User: The target is a DUF1492 domain-containing protein, possibly just one domain of it: MTAKEYLREIRILDKRIDQKQREFDTLKRGRTYVGGMDYSQERVQTSAGQGFVGLSDKLVDMQREINEDIDRFNDIRHARINQIQQLSRIEYMDILFRRYVQYQSFETIASEMQYSYNYVCNLHGEALREFENKFLSNHKIFFENHDIMVS

The starting design is a 94-residue minibinder: GSPQARELRRLAPRFERLARRAKERGDPRFGRLVINLVRTALGLPPINESGRLLEPPTPAELEMRLDDLRDHVENEPVSPEARALAEAVFRAAQ

Co-folded model of the target and the binder:
């Protein structure tokens, strides 16, 4: 897994949670309001009993799943921010944080840091290479073990 | 010459409308990103916000601009037309 792929996972998880929250809100809103004519859902649920309990259980389960996803996301995001903060240069930390944690475009990064686009391109590539070598290389651990066994 | 370049030329009015609408929505950077990717794919130099010619991007810079387009299409609400136009850009960049 490349450093770019690893760091892009933060946004993917964030988007997944956002989609689940919107789905939850839609289901909850549909339960409480349908254009001022939400007689059927309450009447059906009251008369059926099981339908009302089943929908409430679904919403409770869905909220629990969302909360678990949020907790996991925060743990992953925090761990990856801590890795970014261990890079050798402040410019590397700043670029990777802006790009992968704050979701800034490269044009925005260049504008706000007051760097040329070419300089941002170079710093970003260097930062990803250092990040990958430091945190994502099974080669580093395997290479050390292999050298010990060979020597 | 390439089939992908001919496709982009046929779609030029739609790219221009996309960029104009993005500027009207307060997102002129997206419009300029798309136009400059199309220009680069057609062998034309990119332009700044004043319409002045800029130096052609290096391959690494082009990759970063394509990454920005992909991130936008994947993570922002985009119309089916904008998605189709972005796919035409990705095909031409291959």
């Amino acid at each position: 897994m490349t450093a770019k792929e690893y760091l892009r996972e933060i946004r993917i998880l964030d988007k997944r949670i956002d989609q689940k929250q919107r789905e939850f809100d839609t289901l909850k809103r549909g339960r409480t309001y349908v254009g001022g004519m939400d007689y059927s859902q309450e009447r059906v649920q009251t008369s059926a009993g099981q339908g009302f309990v089943g929908l409430s259980d679904k919403l409770v389960d869905m909220q629990r799943e969302i909360n678990e996803d949020i907790d996991r996301f925060n743990d992953i995001r925090h761990a990856r921010i801590n890795q970014i903060q261990q890079l050798s240069r402040i410019e590397y930390m700043d670029i990777l944080f802006r790009r992968y944690v704050q979701y800034q475009s490269f044009e925005t990064i260049a504008s706000e840091m007051q760097y040329s686009y070419n300089y941002v391109c170079n710093l970003h590539g260097e930062a990803l290479r250092e990040f990958e070598n430091k945190f994502l290389s099974n080669h580093k651990i395997f290479f050390e073990n292999h050298d010990i066994m060979v020597s | 010459g390439s089939p992908q370049a001919r496709e982009l030329r046929r779609l030029a009015p739609r790219f221009e409308r996309l960029a104009r609408r993005a500027k009207e929505r307060g997102d002129p950077r997206f419009g300029r990103l798309v136009i400059n990717l199309v220009r680069t794919a057609l062998g034309l130099p990119p332009i700044n916000e004043s319409g002045r010619l800029l130096e052609p991007p290096t391959p690494a810079e082009l990759e970063m601009r394509l990454d920005d387009l992909r991130d936008h299409v994947e993570n922002e609400p985009v119309s089916p037309e904008a998605r189709a136009l972005a796919e035409a850009v990705f095909r031409a960049a291959q």

How does it sit on the target?

Advisor: All structures here are computed, and each change in binding reflects a prediction of the variant's interface, not a measurement.

The binder docks through helix 3. Its E61, M64 and R65 cover a patch formed by the target's F106, Y117, N118 and C121. Its acidic residues form salt bridges: E63 and D67 with target K4, D68 with target R99, D71 with target R8 and R99, and E74 with target R8. Binder N75 rests against target R11.

User: What does E61->R do in the binder's helix 3?

Advisor: Predicted affinity decreases. E61 lies against target Y117, N118 and C121 and hydrogen-bonds to N118, whereas the mutant cannot be placed reliably. A longer, positive side chain may suit this patch poorly.

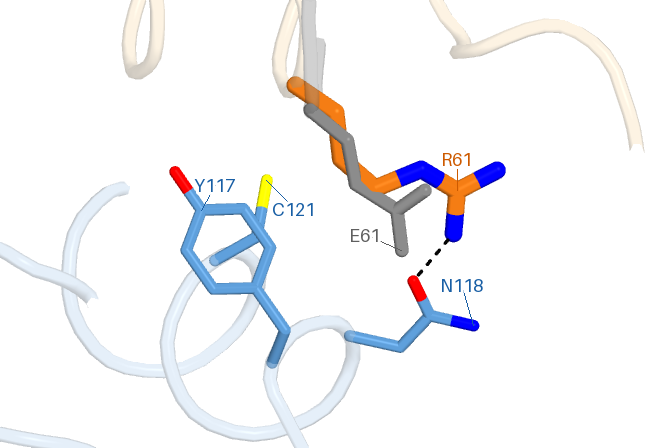
E61->R beside target Y117, N118 and C121, with the old side chain gray, the new one orange and target residues blue. In every panel, a dashed line is a polar contact in that particular model; some don't hold up in repeat predictions, and the text doesn't count them.

User: And D68->E, further along that helix?

Advisor: The calculation strongly disfavors it. Besides pairing with target R99, D68 touches target S105 and hydrogen-bonds to the backbone of F106. With glutamate, no dependable binding mode emerges. The charge is unchanged, so the extra methylene probably pushes the carboxylate out of position.

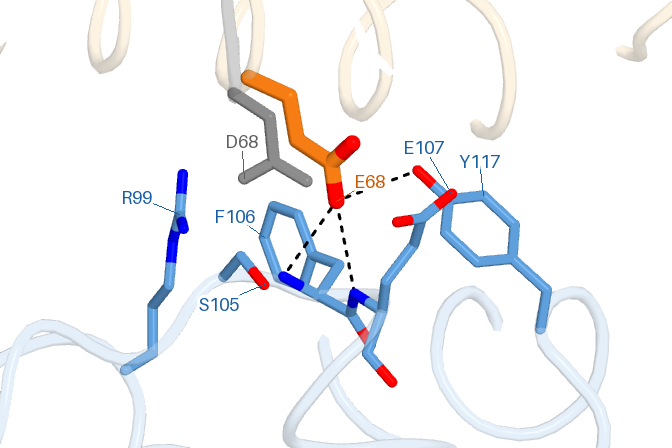
D68->E near target R99, S105 and F106.

User: What about D68->H?

Advisor: Predicted affinity decreases sharply, and the docking is again uncertain. A bulky, mostly neutral ring seems unable to replace aspartate between target R99 and the F106 backbone.

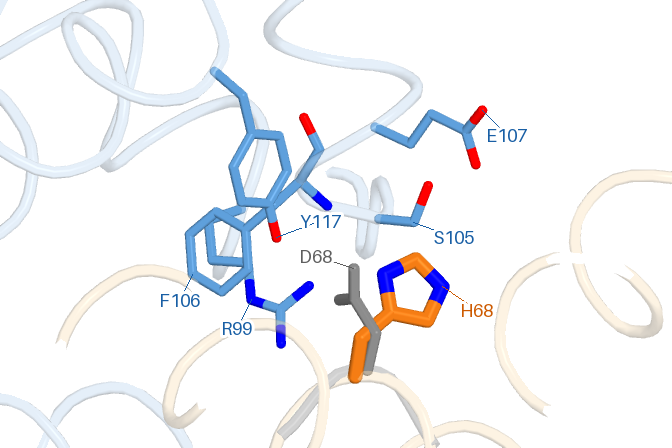
D68->H laid onto the earlier design's pose, near target R99, S105 and F106.

User: How does M64->V fare, a turn earlier?

Advisor: It is predicted to diminish binding greatly. M64 nestles against target F106, Y117 and C121, while the valine mutant has no clear placement. Valine is also hydrophobic, but it branches next to the backbone and may be the wrong shape here. The starting design is still the running best.

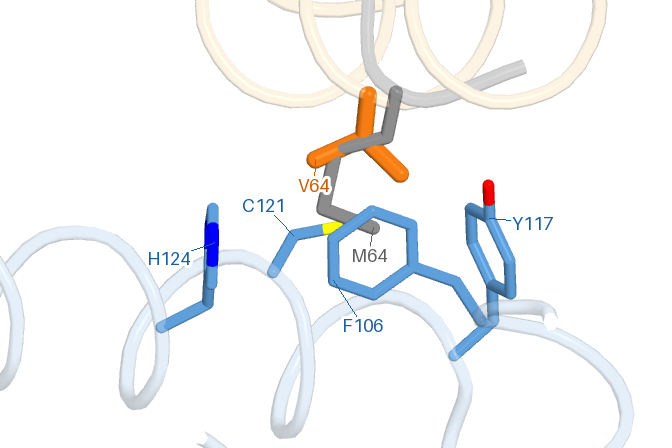
M64->V near target F106, Y117, C121 and H124.

User: And M64->N?

Advisor: Predicted affinity increases, making this mutant the running best. N64 keeps methionine's contacts with target F106 and C121, gives up Y117 and adds a hydrogen bond to target H124. Binder D68 also stops packing against F106, though its backbone hydrogen bond remains. The site appears to accommodate a compact, neutral amide that offers both packing and polar contact.

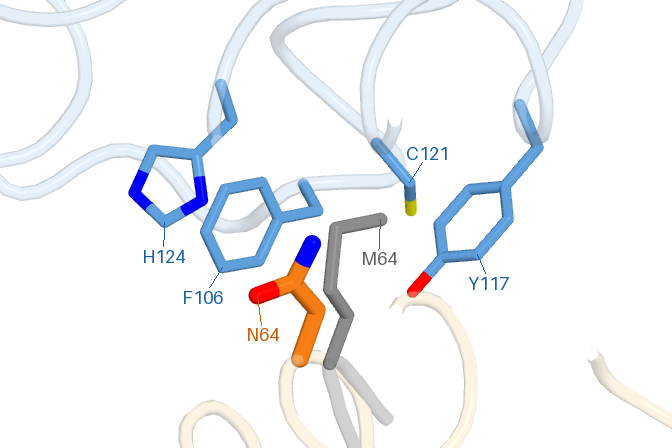
M64->N near target F106, Y117, C121 and H124.

User: On that design, what does N75->D do, later in helix 3?

Advisor: It is disfavored by the calculation, so N75 stays. Where asparagine simply leans on target R11, aspartate forms salt bridges with R11 and K15. Binder D71 also gains contact with R11, while binder R29 loses contact with target E107. These changes do not clearly explain the result, though exposed salt bridges often barely repay the cost of shedding water.

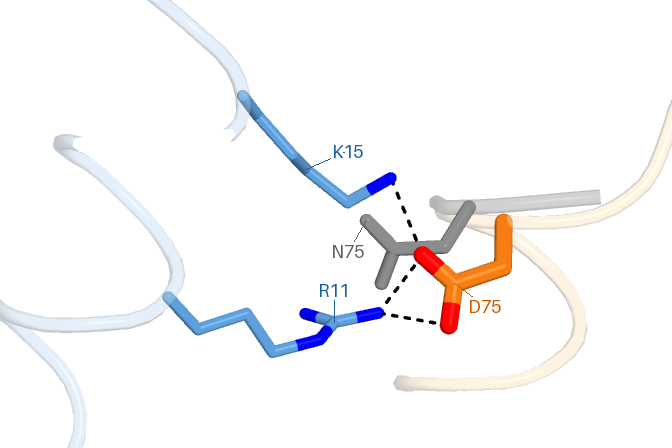
N75->D beside target R11 and K15.

User: What happens with D68->T?

Advisor: There is a large decrease in predicted affinity, and the complex is no longer reliably modelled. Threonine's hydroxyl can form hydrogen bonds, but it lacks the charge that pairs D68 with target R99, which is a likely reason.

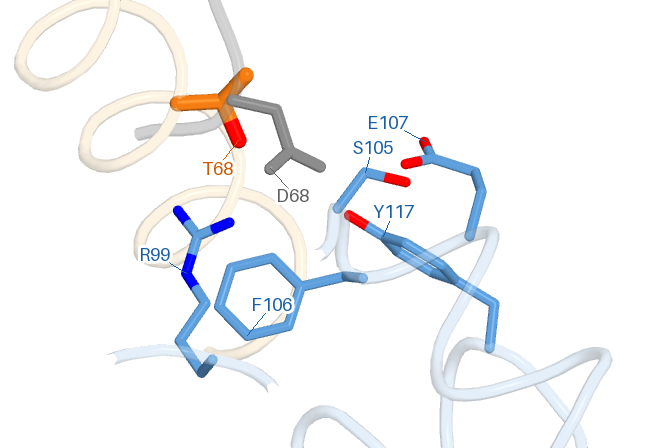
D68->T near target R99, S105 and F106.

User: What about R52->E, E61->T and E74->A together?

Advisor: The combination is predicted to boost binding, and all three mutations enter the running best. Binder position 52, in a loop, has no lasting target contact before or after. In helix 3, the smaller T61 still touches target Y117, N118 and C121 but lacks glutamate's hydrogen bond to N118. A74 gives up the salt bridge to target R8 and only grazes K15.

Meanwhile the binder's loop engages target N118: E55 lies against it and hydrogen-bonds to it, and P56 adds a backbone hydrogen bond. Binder R29 loses contact with target E107. The loop contacts may outweigh the losses, but no single mutation can take the credit.

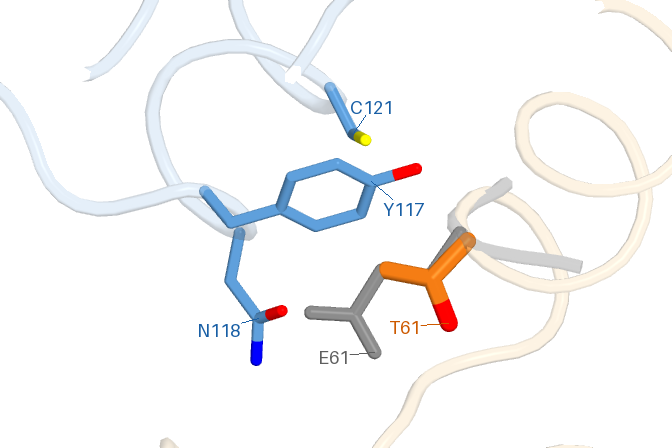
E61->T beside target Y117, N118 and C121.

User: And G31->A, in the binder's helix 2?

Advisor: The calculation favors it, and it joins the running best. Neither glycine nor alanine holds a contact with the target, but nearby binder R29 gains a hydrogen bond to target T108. Alanine suits helices better than glycine, so it may help indirectly by steadying helix 2.

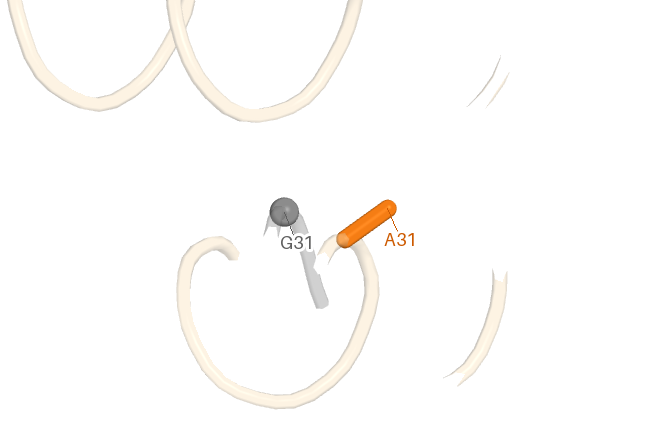
G31->A, with no target residue close enough to be drawn.

User: Back in helix 3, what does D71->L do?

Advisor: Predicted affinity decreases steeply. Leucine trades the salt bridges with target R8 and R99 for packing against target Y103. Elsewhere, binder D68 regains packing with target F106, and binder N75 switches from packing against target R11 to hydrogen-bonding with it. The links from binder R29 to target T108 and from binder E63 to target K4 disappear. A hydrophobic contact seems poor compensation for removing a negative charge between two arginines.

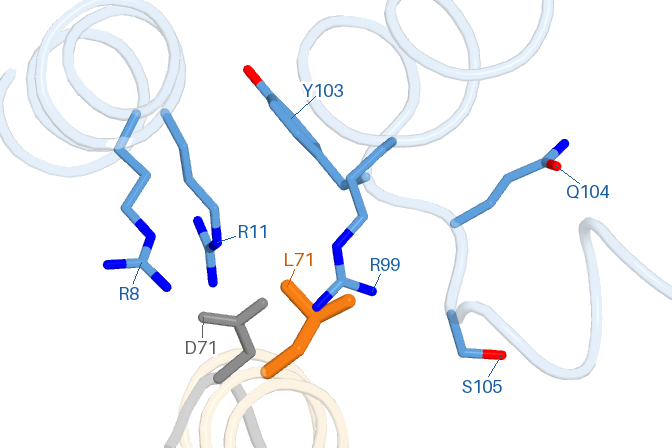
D71->L among target R8, R11, R99 and Y103.

User: How about N64->D?

Advisor: It is heavily disfavored by the calculation. In the running best, N64 sits against target F106 and C121, while the mutant finds no convincing placement. The two side chains are nearly the same shape, which points to the cost of putting a charge against a largely nonpolar surface.

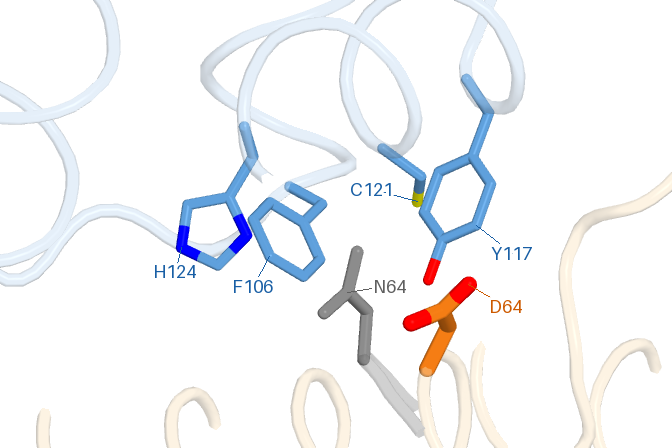
N64->D near target F106, Y117, C121 and H124.

User: What comes of combining E55->A, N64->H and D71->E?

Advisor: Together they are predicted to diminish binding greatly. Beforehand, binder E55 hydrogen-bonds to target S116 and touches N118, binder N64 meets target F106 and C121, and binder D71 bridges target R8 and R99. The mutant's position is too uncertain to assign contacts. Losing the loop's polar group, enlarging residue 64 or lengthening the acid could each contribute.

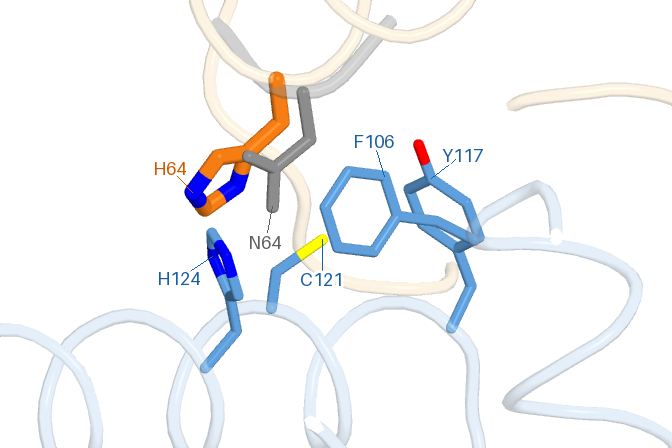
N64->H laid onto the earlier design's pose, near target F106, Y117, C121 and H124.

User: And T61->Y, D68->E and D71->W together?

Advisor: Predicted affinity falls far below that of the running best. The binder docks differently, and none of the new side chains keeps hold of the target. Position 61 leaves the patch around target Y117, and the salt bridges from positions 68 and 71 are gone. D68->E is strongly disfavored alone in the starting design, so it may account for much of this, though the two large rings could also disrupt the fit.

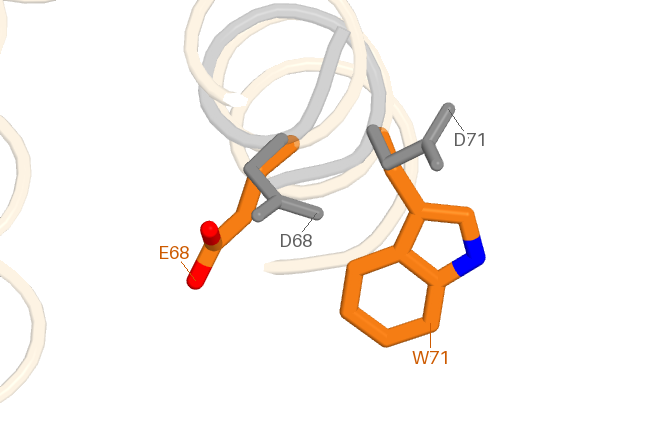
D68->E and D71->W with the old binder laid onto the new pose and no target residue close enough to be drawn.

User: What does R32->N do in helix 2?

Advisor: The calculation disfavors it by a wide margin. Binder R32 forms a salt bridge with target E107, whereas the shorter, neutral asparagine makes no persistent contact. The hydrogen bond from binder R29 to target T108 goes too. Binder R70 no longer sits close to the like-charged target R8, but any relief is apparently outweighed by the loss of these helix 2 contacts.

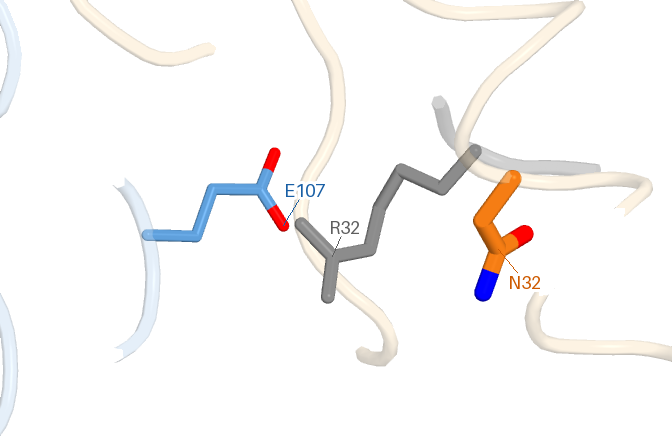
R32->N beside target E107.

User: And D68->N?

Advisor: Predicted affinity decreases greatly, with no trustworthy docking. Asparagine keeps aspartate's size and could in principle still hydrogen-bond to the target's F106 backbone, but it cannot form a salt bridge with target R99. Taken with the glutamate, histidine and threonine mutants, this suggests that the position needs both negative charge and short reach.

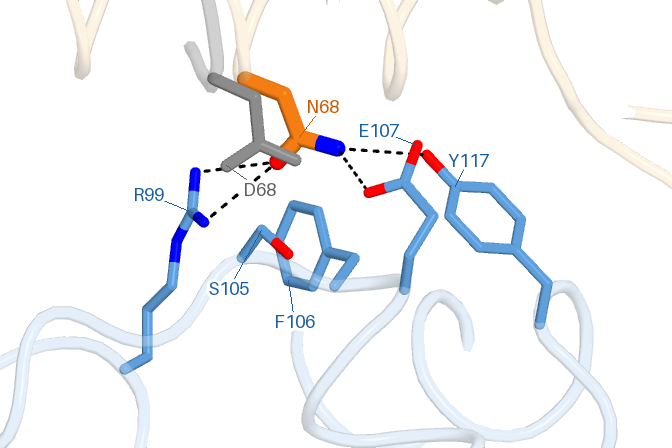
D68->N near target R99, S105 and F106.

User: Which design is best overall?

Advisor: It carries G31->A, R52->E, E61->T, M64->N and E74->A: GSPQARELRRLAPRFERLARRAKERGDPRFARLVINLVRTALGLPPINESGELLEPPTPATLENRLDDLRDHVANEPVSPEARALAEAVFRAAQ

Its predicted affinity is far higher than the starting design's, and its interface is modelled with confidence.

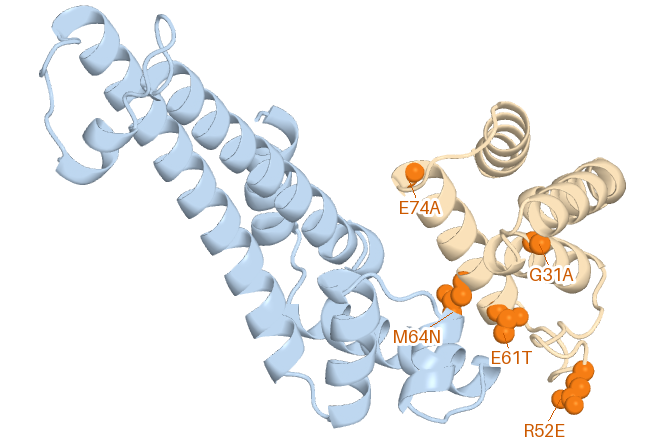
The whole final complex, with the target pale blue, the binder pale orange and side chains that differ from the start as orange spheres.

User: So what does this target want from a binder?

Advisor: The predictions favor short acids facing the target's arginines: binder D68 at R99 and the F106 backbone, and binder D71 between R8 and R99. Binder E63 and D67 pair with target K4, though neither is tested by mutation.

At the patch around target F106, Y117 and C121, they favor compact, neutral, polar side chains: N64 and, as part of a combination, T61. The hydrogen bond from N64 to target H124 does not persist in the final design, so it may not be essential. At the edges, they favor the long, positive R32 facing target E107 and a helix-forming alanine at binder position 31. Binder R29, E55 and P56 add hydrogen bonds to target T108, S116 and N118, respectively.

The predictions argue against changing the length or charge of D68, and against leucine at binder position 71, valine or aspartate at 64, arginine at 61 and asparagine at 32. They also disfavor aspartate at 75 despite its new salt bridges, so matching charges appears to help only at particular sites.